Student: The target is an LLM class flavin-dependent oxidoreductase from Kribbella solani, possibly just one domain of it, with the sequence MSSRPVELTHLSTTLVGKDHRAVEQLVQGLRPRNANPATYAAAVNAGTVDDQIRRFRELSEAGVAEVMISLPDLETLDSVAEVISAFRM
The binder is a 65-residue minibinder that starts as NSPKFRFRFIKTDENGNEVSYRIPANPDDEDEDEFVAVGKDKKATRKLAKKFLKKIRKLKEKLSQ

Modelled complex:
Amino acid sequence: MSSRPVELTHLSTTLVGKDHRAVEQLVQGLRPRNANPATYAAAVNAGTVDDQIRRFRELSEAGVAEVMISLPDLETLDSVAEVISAFRM
Amino acid sequence: NSPKFRFRFIKTDENGNEVSYRIPANPDDEDEDEFVAVGKDKKATRKLAKKFLKKIRKLKEKLSQ
């Protein structure tokens, strides 16, 4: 990294659903038994496709060049295409 | 147009075996993609990689539409 300007990367666990009900179901299915639901949802950045687009747009505007998405479940890859498509136009 | 914003996906299993894949920011530049698999348990890591890459392939197909 020292050979060029710092390129900001951001590690983000990401849990995405098509709408708020889908997100709630994913949170309930993945949440550890002893974790507070709201705290867990925040920790994994649970949100709809639109929530994630907004969040990543804010990161891009803040200077982040790459997001490293930690997947809580491989099935998240089935849902993330719409989010990524917003940034590949 | 906005600057390209790129994504890397990471999956770690319960034993710390990890796979990652970087989607190229420019779809015409295939040599920007990168797959990495790291883990002490080579069998478990290969199994995770197989499942992960199957999902990545489907994602890339959807992004190509």
What kind of surface is it facing?

Tutor: A largely greasy one with charged edges. The target offers F56, V67, I69, L71, L74, L77, V80, A81, I84 and F87 as nonpolar surface, with acidic E7, E66, E75, D78 and E82 and basic R57 and R88 around them. The starting binder lays its first strand, residues 6 to 11, along target strand residues 65 to 71, with backbone H-bonds between them. Its helix, including F52, K55, L59, K62 and L63, covers L74 through R88. Bear in mind that the structures are computed models, and every verdict on binding is a prediction drawn from a modelled interface, not a measurement.

Student: Take F9L and K51R, made together on the starting design. F9 is in the first strand and K51 on the helix. What happens?

Tutor: The variant is predicted to bind better, so it becomes the current lead. F9 packs against I69, L71, L77, V80 and I84 on the target, while L9 keeps only I69. On the helix, K51 hardly meets L74, and R51 packs against it. Elsewhere, binder R8 loses its salt bridge with E66 and R6 gains one with E7. Since contacts at position 9 shrink, they don't explain the gain. Leucine may simply fit with less crowding, but the two edits aren't separated.

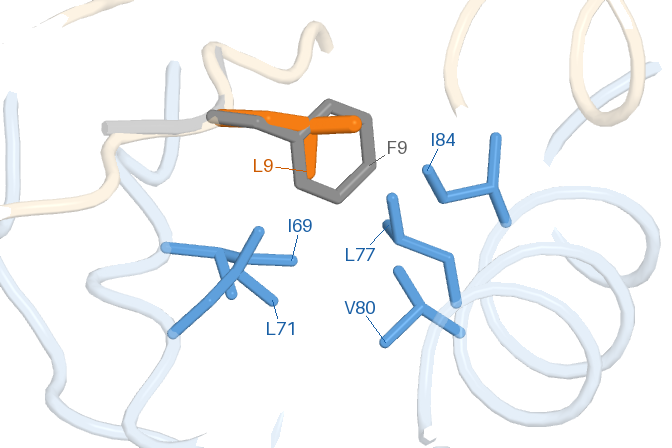
Close-up of F9L, old side chain gray and new one orange, with target residues I69, L71, L77, V80 and I84 in blue. Only one of the repeated predictions is pictured each time, with dashes for its possible hydrogen bonds; the text goes by what most predictions agree on, which may be fewer bonds.

Student: Next, S2N and D33Y are added to that lead. Both positions are in loops, and neither side chain has a steady target contact beforehand. Do they matter?

Tutor: Together they are predicted to be beneficial, and both are carried forward. N2 still finds no steady partner, but Y33 forms an H-bond to the target's R88. Tyrosine is larger than aspartate and still polar, which probably helps it reach that arginine. L9 also picks up packing on I84. The contacts point towards D33Y, though S2N is never tested without it.

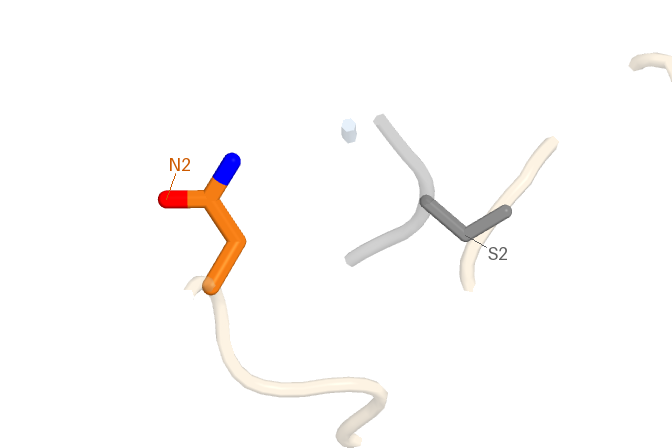
Close-up of S2N, with the old binder laid onto the new pose and no target residue close enough to be drawn.

Student: N26 and P27 sit in a loop near the end of the target, where N26 packs on M89 and P27 on R88. What if they become N26D and P27E?

Tutor: This variant is expected to be a weaker binder, and the current lead stays. Both new side chains do little more than graze R88, and the packing on M89 is gone. You might expect acids to suit a basic arginine, but here no salt bridge forms, so the added charge probably doesn't repay the lost packing. N2 gains an H-bond to the backbone of A86 and P3 packs on S60, evidently not enough to compensate.

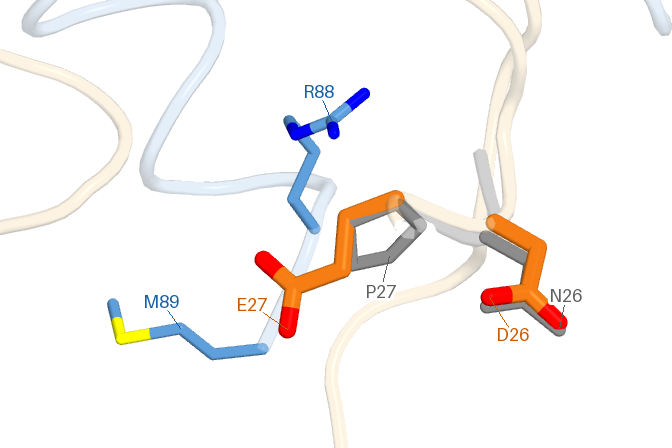
Close-up of N26D and P27E, with target residues R88 and M89 drawn.

Student: Suppose the current lead takes Y33E in the loop and F52Y on the helix. How does that turn out?

Tutor: The pair is predicted to be harmful, and neither edit is kept. E33 loses the H-bond to R88 and makes no steady contact at all. Y52 packs on L74 just as F52 does. The missing R88 contact is therefore the likelier cause, although the edits come together. N2 gains an H-bond to S60, which doesn't rescue the variant.

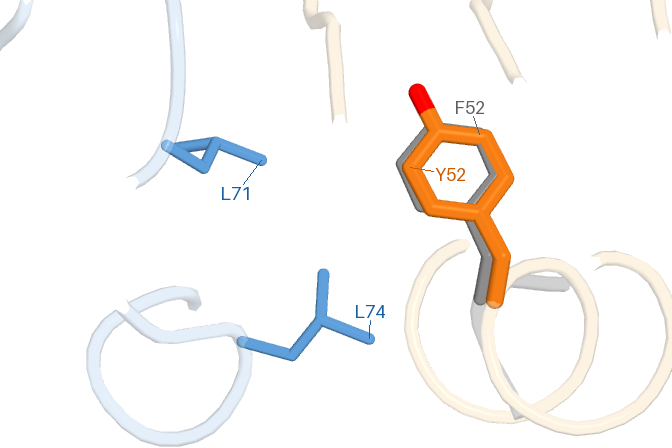
Close-up of F52Y, with target residues L71 and L74 drawn.

Student: What about P3A near the start of the chain, with L59Y in the middle of the helix?

Tutor: The prediction is for worse binding, so the lead is unchanged. P3 has no steady contact, and A3 only brushes F87. L59 packs on A81, whereas Y59 moves to L77. Its neighbours suffer too: K62 loses its H-bond to the backbone of D78 and its salt bridge with E82, and L63 loses S85. Tyrosine's extra bulk may be disturbing the helix's fit, but P3A can't be ruled out as a contributor.

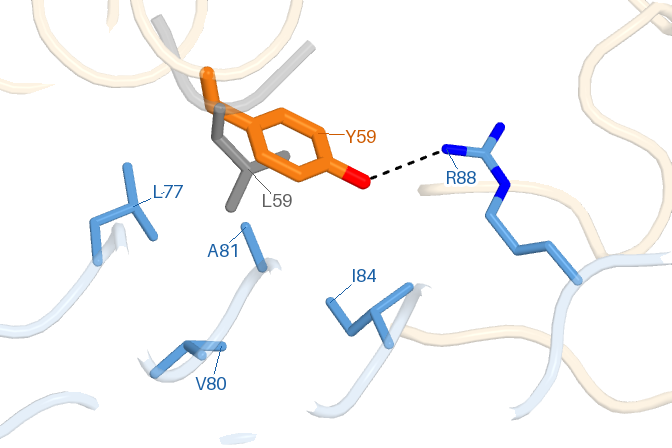
Close-up of L59Y, with target residues L77, V80, A81, I84 and R88 drawn.

Student: Now L9F, which restores the original phenylalanine, along with R22M in the second strand.

Tutor: That variant is predicted to bind far worse and is dropped. F9 does regain L77 while keeping I69, V80 and I84, and R8 recovers its salt bridge with E66. Yet K62 loses both its H-bond to the backbone of D78 and its salt bridge with E82, and L63 lets go of A81. R22 only grazes E66, and M22 has no steady contact. Perhaps the larger ring strains the fit, as the first variant also allows, but the loss of R22's positive charge could matter as well.

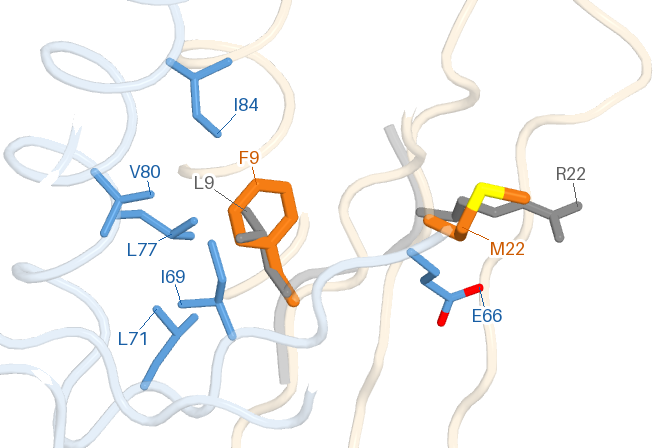
Close-up of L9F and R22M, with target residues E66, I69, L71, L77, V80 and I84 drawn.

Student: Could more aromatic surface help? Consider K11Y at the end of the first strand and A25Y in the loop by R88.

Tutor: Together they are predicted to be strongly deleterious, so the lead holds. Locally the contacts look richer: Y11 keeps L71 and L74 and adds D73, while Y25 packs on R88 and its backbone H-bonds to it. But Y33 loses its H-bond to R88, L9 loses I84, and K62 loses the backbone of D78. A bulky side chain at 25 may crowd Y33 away from the arginine they share. Neither edit is isolated.

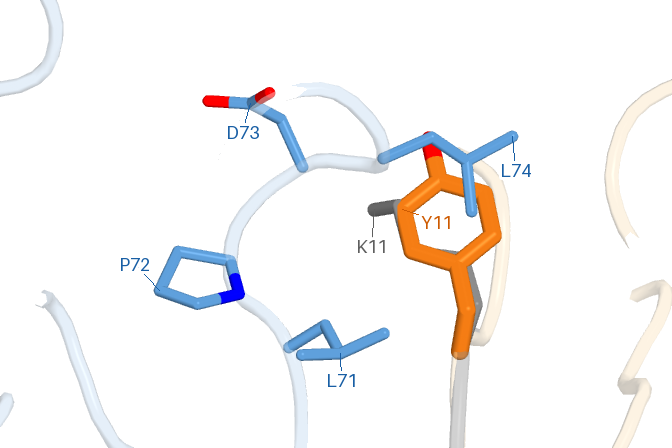
Close-up of K11Y, with target residues L71, P72, D73 and L74 drawn.

Student: N26D comes back, this time with R22T instead of P27E. Does it fare any differently?

Tutor: It does: the variant is predicted to be neutral, about level with the current lead, which stays in place. R22's light touch on E66 and N26's packing on M89 both vanish. P3, meanwhile, packs on S60 and F87, which may offset those losses. So N26D isn't necessarily damaging, and that shifts some suspicion for the earlier failure onto P27E.

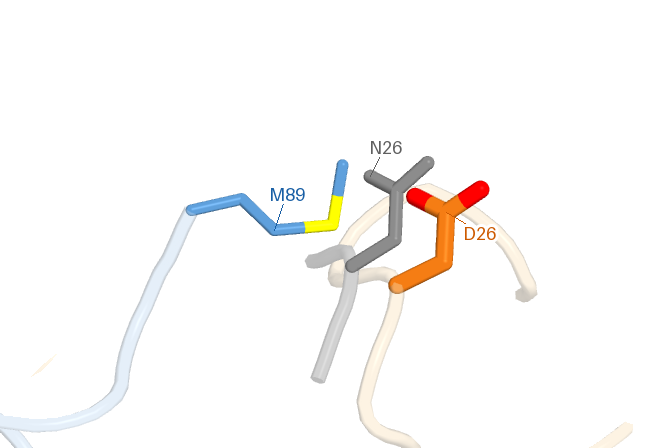
Close-up of N26D, with target residue M89 drawn.

Student: Back to the loop that leads into the first strand. K4 scarcely meets A65, while F5 packs on F56, S60, V64, A65, V67 and F87. What do K4Y and F5M do?

Tutor: They are predicted to be helpful, and with both on board this variant becomes the current lead. Y4 now packs on F87, R88 and M89, where an aromatic ring plausibly offers more surface than lysine's chain. M5 keeps all six of F5's packing partners and adds a backbone H-bond with F87. P3's backbone also H-bonds to R57, and P27 reaches M89. How the benefit divides between the two edits is unknown.

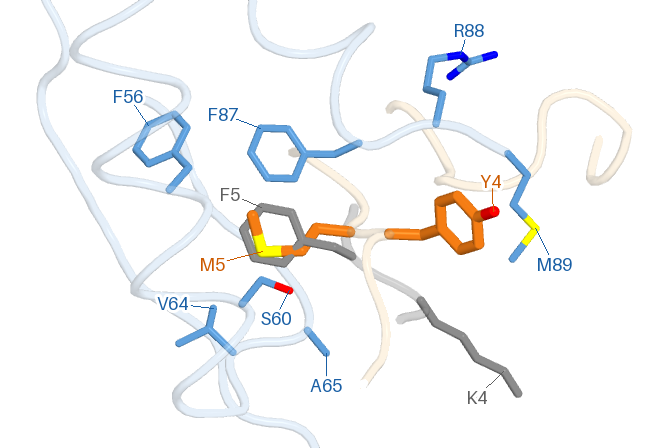
Close-up of K4Y and F5M, with target residues F56, S60, V64, A65, F87, R88 and M89 drawn.

Student: From this new lead, try F7Y in the first strand and K62E on the helix. F7 packs on F56, V67, I69, I84 and F87, and K62 has a salt bridge with E82.

Tutor: The variant is predicted to bind worse, so neither edit stays. Y7 gives up I69 and F87. E62 loses the salt bridge and sits near D78 with the same charge, so repulsion is a reasonable suspicion. K58 does form a salt bridge with D78, but P3 loses its H-bond to R57, and Y4 loses F87 and M89.

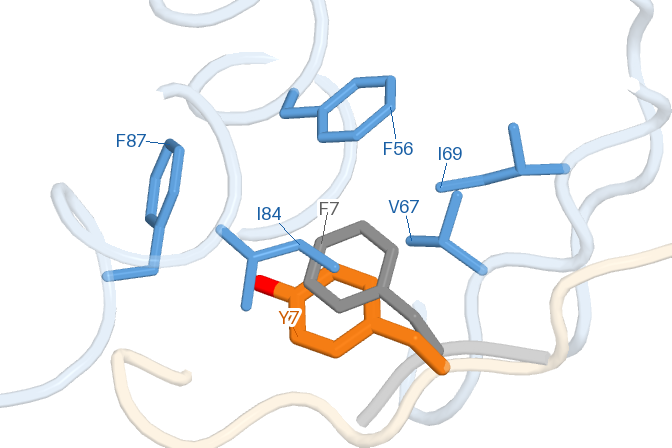
Close-up of F7Y, with target residues F56, V67, I69, I84 and F87 drawn.

Student: And two tyrosines on the helix, F52Y and L63Y?

Tutor: No real change is expected: the pair is predicted to be harmless but no improvement, and the lead remains. Y52 still packs on L74. Y63 gives up A81 but keeps I84, S85 and R88, and its backbone H-bonds to R88. Both rings keep most of the packing, which probably explains the tolerance. Around them, P24 loses its backbone H-bond to R88, while L59 gains I84.

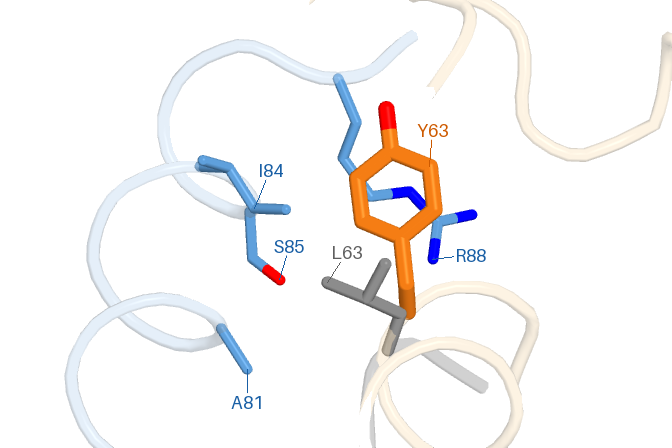
Close-up of L63Y, with target residues A81, I84, S85 and R88 drawn.

Student: F7Y again, now paired with M5L. Is the result any kinder?

Tutor: No, this is again expected to be a weaker binder, and the lead stands. L5 keeps most of M5's packing but loses F87, including the backbone H-bond. Y7 once more loses I69 and F87. The added polar hydroxyl may be a poor match for such a greasy pocket, though F7Y has yet to appear alone. R8 regains its salt bridge with E66, while Y4 loses F87 and R88.

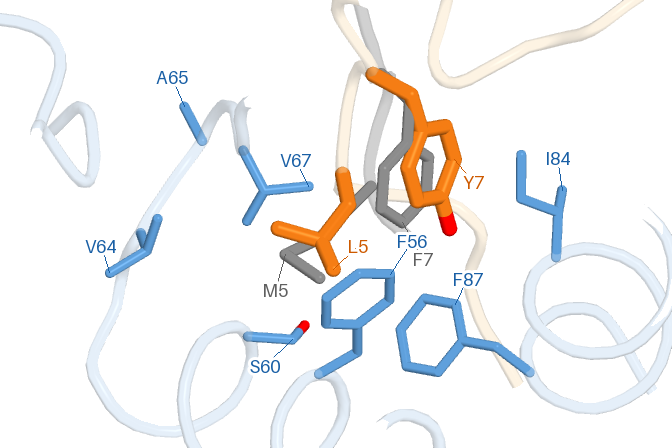
Close-up of M5L and F7Y, with target residues F56, S60, V64, A65, V67, I84 and F87 drawn.

Student: What if L63Y is kept but position 52 becomes leucine, so F52L with L63Y?

Tutor: Now the prediction is much worse binding, and the variant is discarded. The whole pose shifts. L52 leaves L74 for L77 and A81, and Y63 is left grazing S85. M5 also loses its backbone H-bond with F87. Because L63Y is tolerated beside F52Y, suspicion falls on F52L: leucine lacks the aromatic ring that both better-tolerated versions share. That is a comparison between pairs, not a clean test.

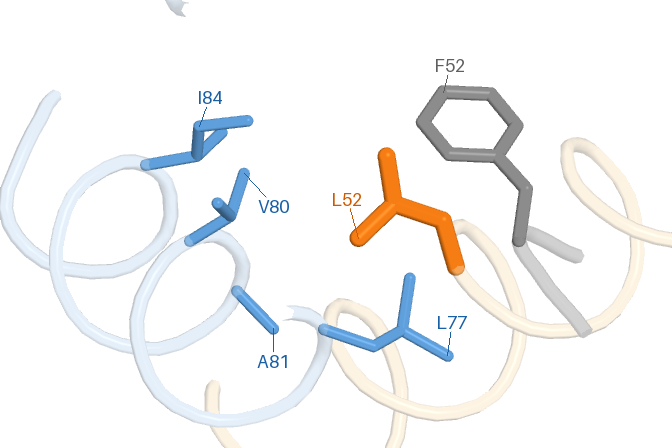
Close-up of F52L, with the old binder laid onto the new pose and target residues L77, V80, A81 and I84 drawn.

Student: Back in the first strand, how about F7Q with I10F?

Tutor: This one is predicted to be severely harmful, leaving the lead as it was. Q7 loses F56 and F87, and a polar side chain is probably a poor replacement for phenylalanine among nonpolar neighbours. F10 actually gains packing on T13, M68, I69 and S70, and its backbone H-bonds with I69 and L71 survive. Still, I10F may share the blame. P3 loses R57, R8 loses M68 and L9 loses V80.

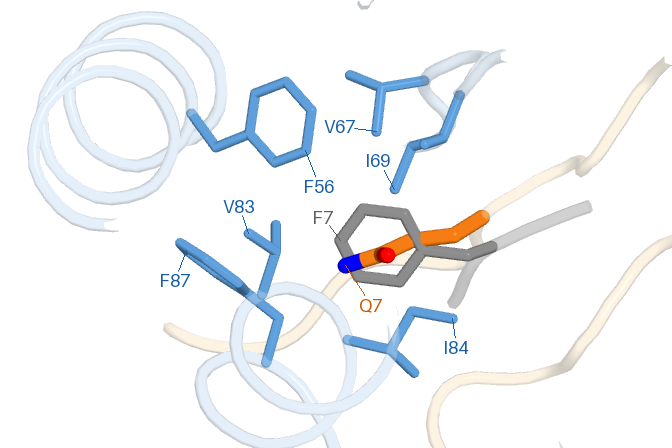
Close-up of F7Q, with target residues F56, V67, I69, V83, I84 and F87 drawn.

Student: Then R22E in the second strand, with N26Q in the loop?

Tutor: Binding is predicted to drop sharply, so both are rejected. E22 puts a negative charge close to the target's E66, where R22 had a positive one, and repulsion is the likely problem. Q26 trades N26's packing on M89 for a faint touch on R88. N2 gains an H-bond to R57 and packing on F87, but P3 loses R57, Y4 loses F87 and M5 loses V64.

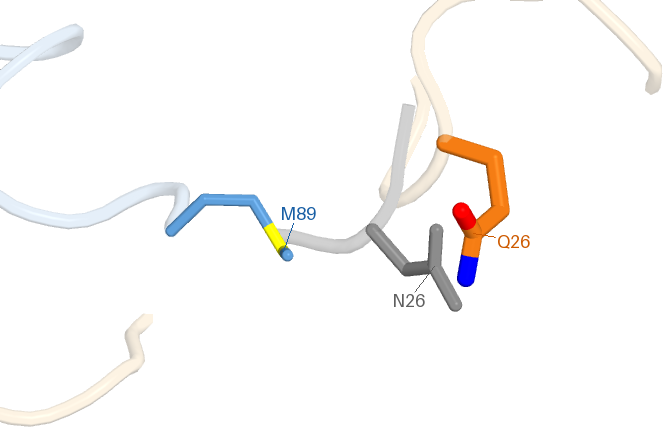
Close-up of N26Q, with target residue M89 drawn.

Student: What about N2D and P27A? In the current lead, N2's backbone H-bonds to S60, and P27 packs on R88 and M89.

Tutor: The variant is predicted to be deleterious, and the lead is retained. D2 swaps that H-bond for packing on A86, F87 and R88. A27 has no steady contact, probably because alanine is too small to replace proline's packing. P3 trades its H-bond to R57 for one with the backbone of R88, Y4 loses F87 and M5 loses F56. The two edits can't be told apart.

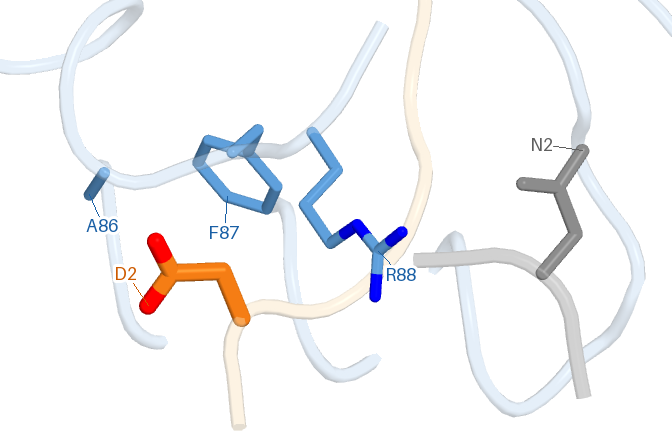
Close-up of N2D, with the old binder laid onto the new pose and target residues A86, F87 and R88 drawn.

Student: And P27E once more, with R51H on the helix?

Tutor: It is predicted to bind worse than the lead, which survives again. H51 still packs on L74, as R51 does, but E27 loses both R88 and M89. Y4 also loses F87 and R88, and P3 loses R57. The lost loop packing is the likelier reason, though R51H may contribute.

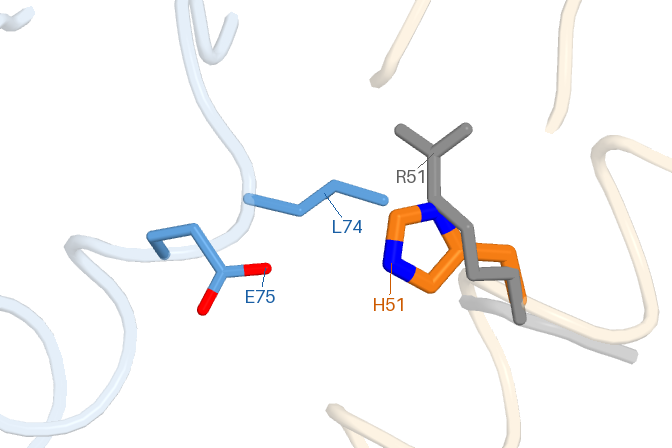
Close-up of R51H, with target residues L74 and E75 drawn.

Student: So which design comes out on top?

Tutor: The one carrying S2N, K4Y, F5M, F9L, D33Y and K51R. It is predicted to bind far better than the start, with a confidently modelled interface, though whether it really binds is unknown. Its sequence is NNPYMRFRLIKTDENGNEVSYRIPANPDDEDEYEFVAVGKDKKATRKLAKRFLKKIRKLKEKLSQ

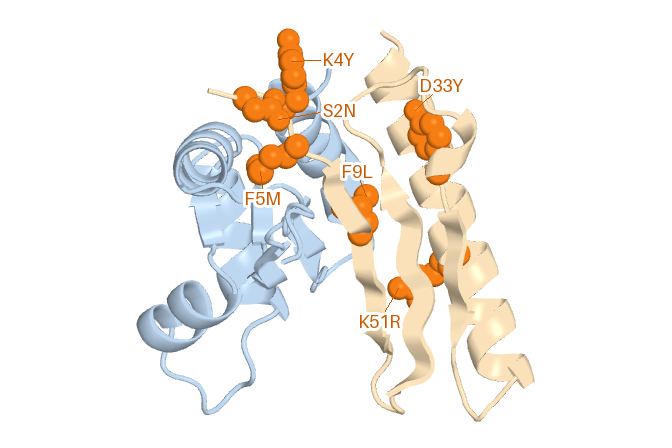
The whole final complex, target pale blue and binder pale orange, with the side chains that differ from the start shown as orange spheres.

Student: What, then, does this target want from a binder?

Tutor: The predictions favor a greasy first strand and lead-in. Keep phenylalanine at 7, since both tyrosine and glutamine appear only in losing pairs. Methionine at 5 and leucine at 9 are favored, though each was tested alongside other edits. Tyrosine at 4 can cover F87, R88 and M89.

On the helix, position 52 seems to want an aromatic ring over L74, and 59 seems to prefer leucine. Position 63 accepts leucine or, in one pairing, tyrosine. Lysines at 55 and 62 suit the acidic E75 and E82.

Around R88, favor tyrosine at 33 and proline at 27; every variant replacing that proline is predicted to be worse. Avoid acids at 22 and 62, which face E66 and D78, and be wary of extra bulk at 25. More contacts alone are no guarantee: several losing variants gained some. Because the edits came in pairs, treat each of these lessons as a lead to test singly.